Side-chain replacements in a nanobody against a sulfur carrier protein

The target was the molybdopterin synthase sulfur carrier subunit from Pseudomonadota.

Target sequence: MIRVLYFAALADQAGRHEEWLTPEPSDTAQQLYERLAQQRGLRLSRRQLRVAINEQFADWSDVLRAGDQVAFLPPMSGG

Starting nanobody, numbered sequentially along the chain: QLQLVESGGGLVQAGGSMRLSCAASGTIADFVVGWHRQAPGKQRELVARIFRQFTAYDDSVKGRFTISRDNTKNTVYLQMNSLKVEDTAVYYCAATEDILSDGTSEDYDYWGQGTQVTVSS

The two are predicted to dock like this:
Amino acid sequence: MIRVLYFAALADQAGRHEEWLTPEPSDTAQQLYERLAQQRGLRLSRRQLRVAINEQFADWSDVLRAGDQVAFLPPMSGG
Amino acid sequence: QLQLVESGGGLVQAGGSMRLSCAASGTIADFVVGWHRQAPGKQRELVARIFRQFTAYDDSVKGRFTISRDNTKNTVYLQMNSLKVEDTAVYYCAATEDILSDGTSEDYDYWGQGTQVTVSS
Repeated sequence: MIRVLYFAALADQAGRHEEWLTPEPSDTAQQLYERLAQQRGLRLSRRQLRVAINEQFADWSDVLRAGDQVAFLPPMSGG
Repeated sequence: QLQLVESGGGLVQAGGSMRLSCAASGTIADFVVGWHRQAPGKQRELVARIFRQFTAYDDSVKGRFTISRDNTKNTVYLQMNSLKVEDTAVYYCAATEDILSDGTSEDYDYWGQGTQVTVSS
């Protein structure tokens, strides 16, 4: 299971601040985000976000593992 | 208008530890705060950054330095362990609201005046 954290506009769009899910084999952070964007109606592209894994800023190409916490970080000030 | 004041610098023996503090004049909850350093004759470089609980480090300090913050005091810290002579520099605290910054000093809008760290052999 992976814990996904949504912040700011993404939490509003997803209708939740977090969810638990089972990753696809060899999912990267990019692949997970793209799938969730479609499933949850997330309206920000990856170029508008940073991704963090286990509280460290990460690369979109990083492969996810069971037990990971993945955070998608949009602009917080709304500006 | 955000003001940043660094403290905690000084002289330390190689292998030693030191903790720097960056006090902000207001809330930094939505700022990326970074510690930067500039050695004589070198360009200023980002050493570590923090946004909320999320951190990143330059490879040269990973495992030795830890950035943290205390939201109740609007203060960001840099714990520096296993210090090397090469860590000698003026250390600056800086902040930006742009979470998409790629970690270069040019992306930061608010700067402190710096605190000297000198590591002797």

All structures and binding effects described here came from computational prediction, and none was measured.

The first mutant carried D102E in the nanobody's CDR3 loop, where Asp102 only grazed the target's Arg50. The replacement was predicted to leave binding about the same. The longer Glu102 reached Arg50 to form a salt bridge, but such pairs can gain little when they compete with water. The starting design remained the reference, the best design so far and the parent of the next mutant.

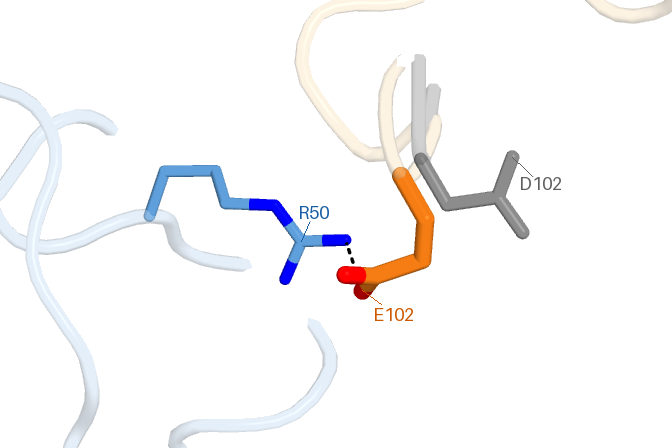
D102E beside target Arg50, with the old side chain in gray, the new one in orange and the target in blue. Only one of the repeated predictions is pictured each time, with dashes for its possible hydrogen bonds; the description keeps to bonds found in a majority of the models.

D30F/I99W/S101E changed three binder residues. Asp30 in CDR1 brushed target Met76, while Ile99 and Ser101 in CDR3 made backbone hydrogen bonds to target Arg50, and Ile99 also rested on target Leu73. The mutant underperformed severely in silico. It had no reliable binding pose, and although tryptophan may have been too bulky at position 99, no single replacement could be blamed.

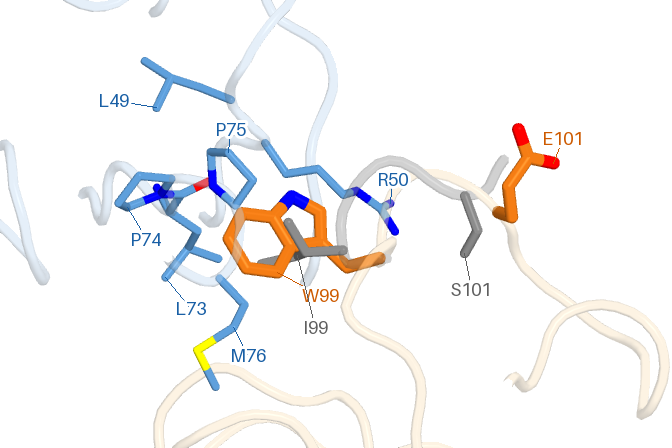
I99W and S101E with target Leu49, Arg50, Leu73, Pro74, Pro75 and Met76.

S101A removed the hydroxyl from binder Ser101, which had a backbone hydrogen bond to target Arg50. This was predicted to boost binding, and the mutant became the reference. Ala101 lost the bond and only skimmed Arg50, but binder Arg49 and Ile99 both gained packing against target Phe57. The benefit may therefore have come from the neighbouring residues settling more closely onto the target.

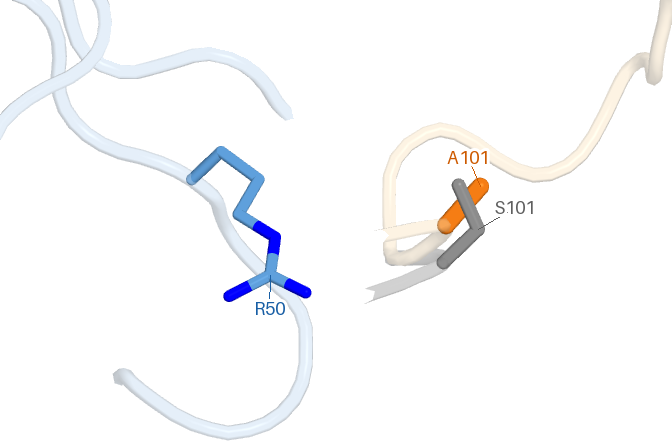
S101A beside target Arg50.

D102E was then made on this new background, where binder Asp102 still had only marginal contact with target Arg50. It was predicted to be harmless but no real help, so the reference stayed. Glu102 both packed against Arg50 and formed a salt bridge with it. The cost of desolvating and ordering a flexible, charged side chain may have cancelled the attraction.

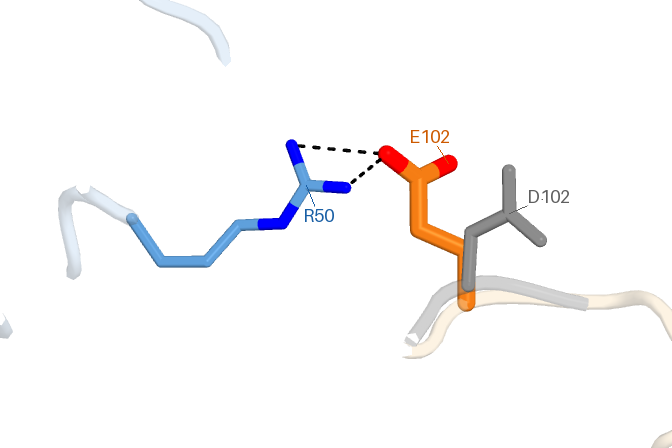
D102E beside target Arg50.

R49Y put an aromatic ring in place of binder Arg49, a CDR2 residue lying against target Phe57. It was predicted to weaken binding greatly. No dependable complex emerged to show why, but a rigid ring may not have fitted where arginine's long, flexible chain did.

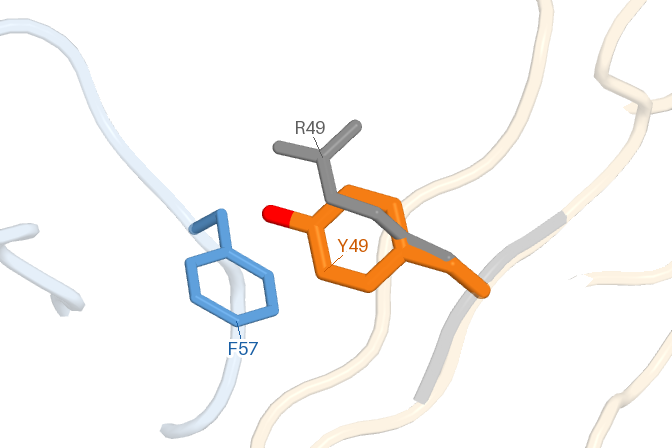
R49Y near target Phe57, with the mutant laid onto the earlier design's pose.

In D30W/R49V/A101Y, the binder residues replaced were Asp30, by now resting on target Met76, Arg49, against target Phe57, and Ala101, at the edge of target Arg50. The combination was predicted to be very harmful. The nanobody could not be placed with confidence. Shortening residue 49 or crowding either of the other sites could have been responsible, and these effects were not separable.

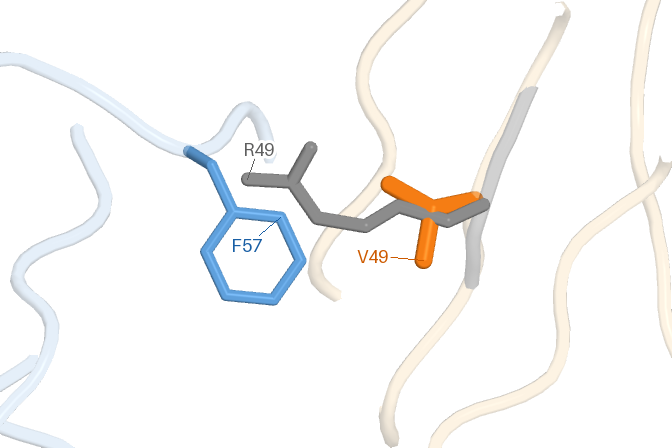
R49V near target Phe57.

T55A trimmed binder Thr55 in CDR2, whose backbone was hydrogen-bonded to the backbones of target Glu55 and Phe57, much as neighbouring β-strands pair. The replacement was predicted to diminish binding sharply. Ala55 kept the same bonds, so the contacts did not explain the loss. One possibility is that threonine, being β-branched, favored the extended backbone shape that this pairing needs.

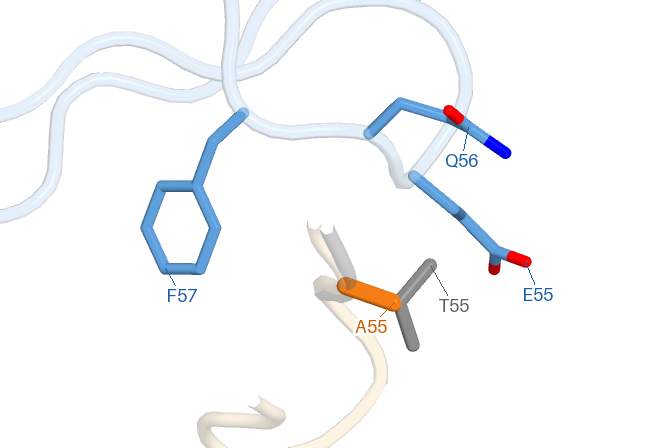
T55A with target Glu55, Gln56 and Phe57.

F54M/A56M/I99M placed methionine at three binder positions. Phe54 in CDR2 nestled among target Phe7, Ala52, Glu55, Phe57, Ala71 and Leu73. Ala56 touched target Phe57, and Ile99 lay against target Arg50, Phe57, Leu73 and Pro75. The mutant underperformed the reference by a wide margin in silico and gave no trustworthy pose. All three sites had stayed hydrophobic, which suggested that shape mattered at one or more of them.

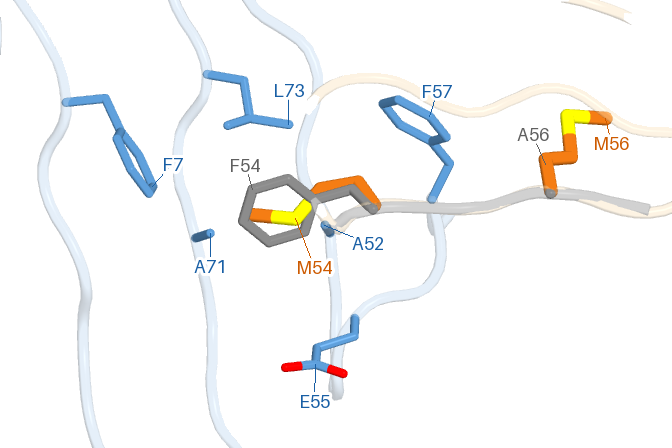
F54M and A56M with target Phe7, Ala52, Glu55, Phe57, Ala71 and Leu73.

F54N changed only binder Phe54, the ring seated in that largely nonpolar patch of the target. It was predicted to weaken binding drastically, and the bound position became uncertain. A small, polar amide probably could neither cover the patch nor repay the cost of shedding its water. The methionine mutant was also consistent with a need for the ring.

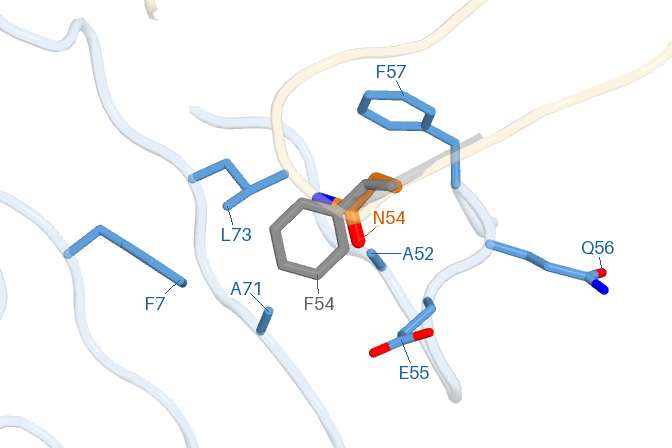
F54N laid onto the earlier design's pose, with target Phe7, Ala52, Glu55, Gln56, Phe57, Ala71 and Leu73.

R52K/D102E/S105T combined three conservative replacements in the binder. Arg52 in CDR2 lightly brushed target Phe7 and Met76, Asp102 grazed target Arg50, and Ser105 in CDR3 had no consistent partner. Together they were predicted to strengthen binding, and all three passed into the reference.

Lys52 now packed against target Phe7 and Met76, plausibly through its hydrocarbon stem, and Glu102 made its salt bridge and packing contact with target Arg50. Thr105 still had no steady contact, and binder Ile99 lost its packing on target Phe57. Since D102E alone had been neutral, the lysine was an appealing explanation, but no mutant isolated it.

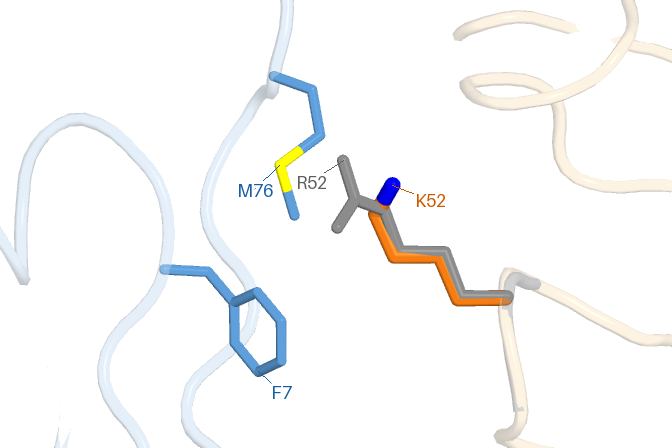
R52K with target Phe7 and Met76.

F51R introduced a charge at binder Phe51, a CDR2 residue pressed against target Phe57, Leu73 and Met76. It was predicted to be highly harmful. No convincing pose was found, probably because these nonpolar neighbours offered nothing to compensate for burying a charged group.

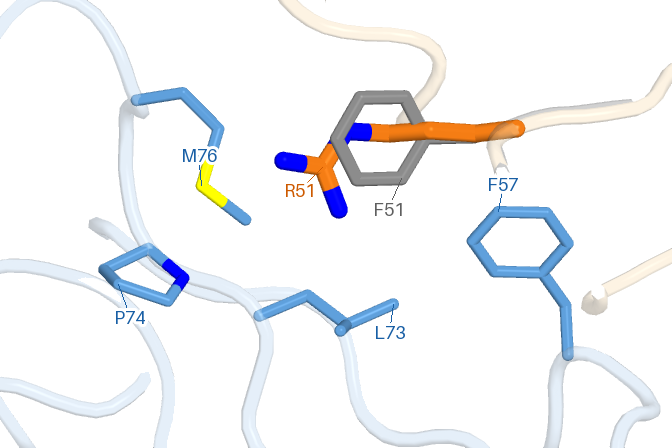
F51R laid onto the earlier design's pose, with target Phe57, Leu73, Pro74 and Met76.

T104A shortened binder Thr104, a CDR3 residue with no lasting contact with the target. The mutant outperformed the reference in silico and took its place. Ala104 made no steady contact either, so the interface offered no explanation. An indirect effect on the loop's shape was possible.

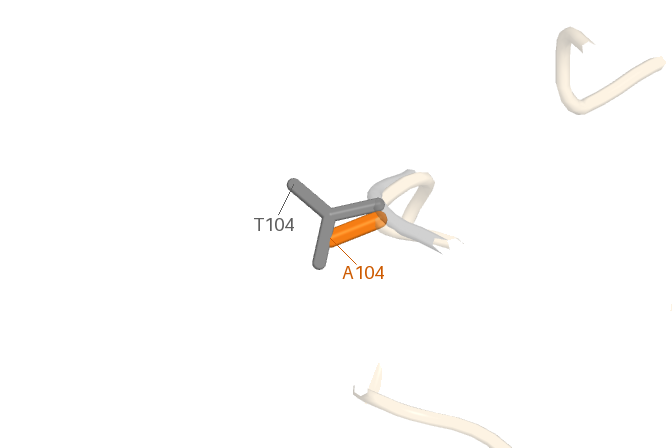
T104A, with no target residue close enough to be drawn.

L100F enlarged binder Leu100 in CDR3, which lay against target Leu49 and Arg50 and made a backbone hydrogen bond to the latter. It was predicted to diminish binding and was not kept. Phe100 added contact with target Gln48 but lost the hydrogen bond. Binder Ile99 traded target Leu73 for Pro74, and binder Arg49 came away from target Phe57. The larger ring seemed to have gained its contact by disturbing others.

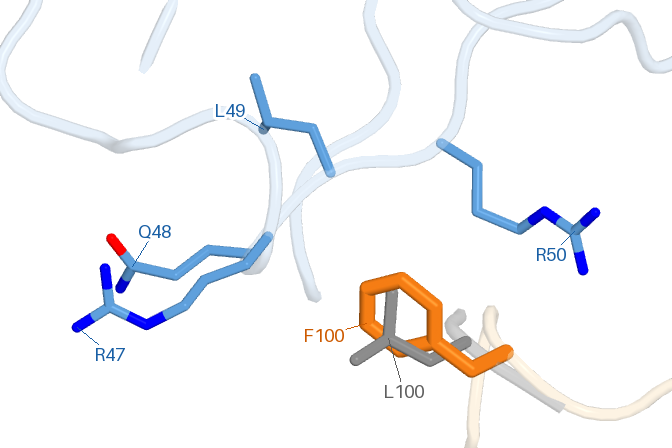
L100F with target Arg47, Gln48, Leu49 and Arg50.

I99A cut back binder Ile99, which sat against target Arg50, Leu73 and Pro75. This was predicted to weaken binding severely, and the complex could no longer be modelled reliably. A lone methyl group probably left empty the space that the branched hydrophobic side chain had filled.

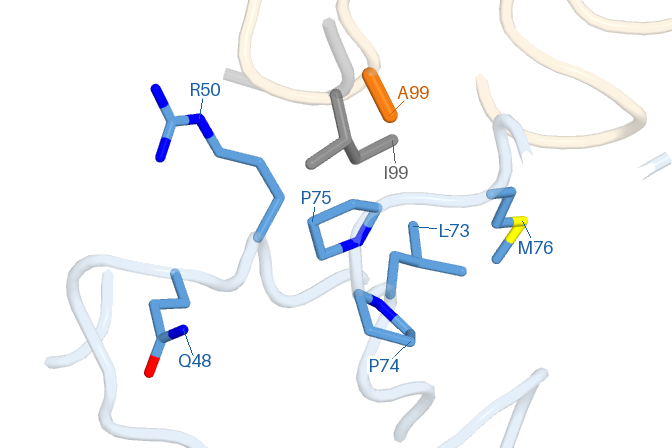
I99A with target Gln48, Arg50, Leu73, Pro74, Pro75 and Met76.

Q53Y replaced binder Gln53, a CDR2 residue leaning on target Glu55. It was predicted to be harmless, with no clear gain, and the reference was unchanged. Tyr53 leaned on the same glutamate, suggesting that the site had room for a ring but offered it nothing extra.

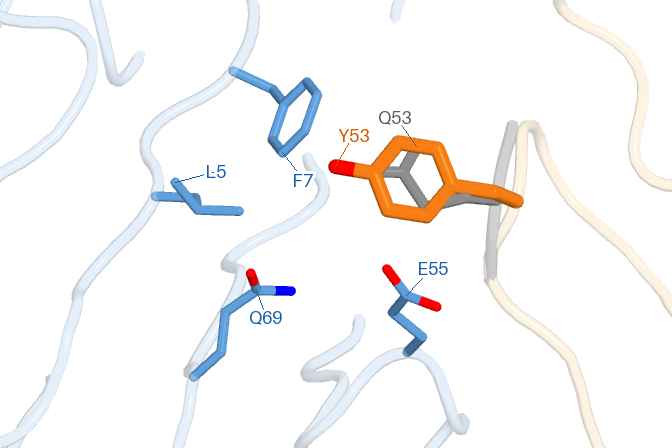
Q53Y with target Leu5, Phe7, Glu55 and Gln69.

R49N put a short, neutral side chain at binder Arg49, which packed against target Phe57 while sitting near the like charge of target Arg50. The mutant underperformed in silico and was set aside. Asn49 scarcely reached Phe57. In CDR3, Ile99 and Ala101 gained backbone hydrogen bonds to target Arg50, while Leu100 lost its own and Ile99 lost its packing on target Pro75. Arginine's fit against Phe57 apparently outweighed any repulsion, a reading that also suited the tyrosine and valine mutants.

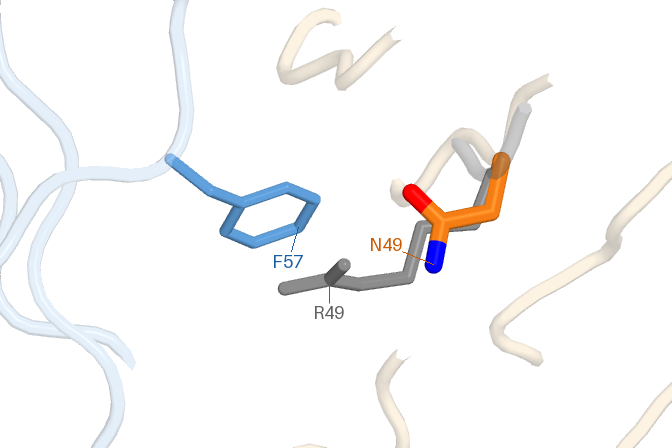
R49N near target Phe57.

The best design overall was R52K/S101A/D102E/T104A/S105T. It far outperformed the starting nanobody in silico, and its interface was predicted with confidence.

Final sequence: QLQLVESGGGLVQAGGSMRLSCAASGTIADFVVGWHRQAPGKQRELVARIFKQFTAYDDSVKGRFTISRDNTKNTVYLQMNSLKVEDTAVYYCAATEDILAEGATEDYDYWGQGTQVTVSS

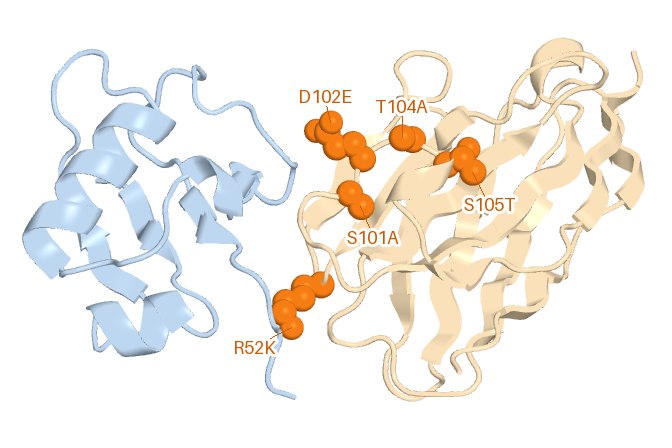
The whole final complex, with the target in pale blue, the binder in pale orange and the side chains that differ from the start as orange spheres.

The predictions favored a binder whose CDR2 covered the target's nonpolar surface around Phe7, Phe57, Leu73 and Met76. That meant aromatic rings at binder positions 51 and 54, threonine at 55 where the backbones paired, and a long arginine at 49 despite the nearby positive charge. Binder Asp30, Lys52 and Ala56 added packing, although none was tested alone, and position 53 accepted either glutamine or tyrosine.

In CDR3, the predictions favored branched aliphatic side chains, Ile99 and Leu100, around target Arg50, along with small alanines at binder positions 101 and 104. Glu102 supplied a salt bridge that brought no computed gain by itself. The replacements to avoid were a charged or small polar residue for either phenylalanine, alanine at 55 or 99, a larger ring at 100, and a rigid or shorter side chain at 49.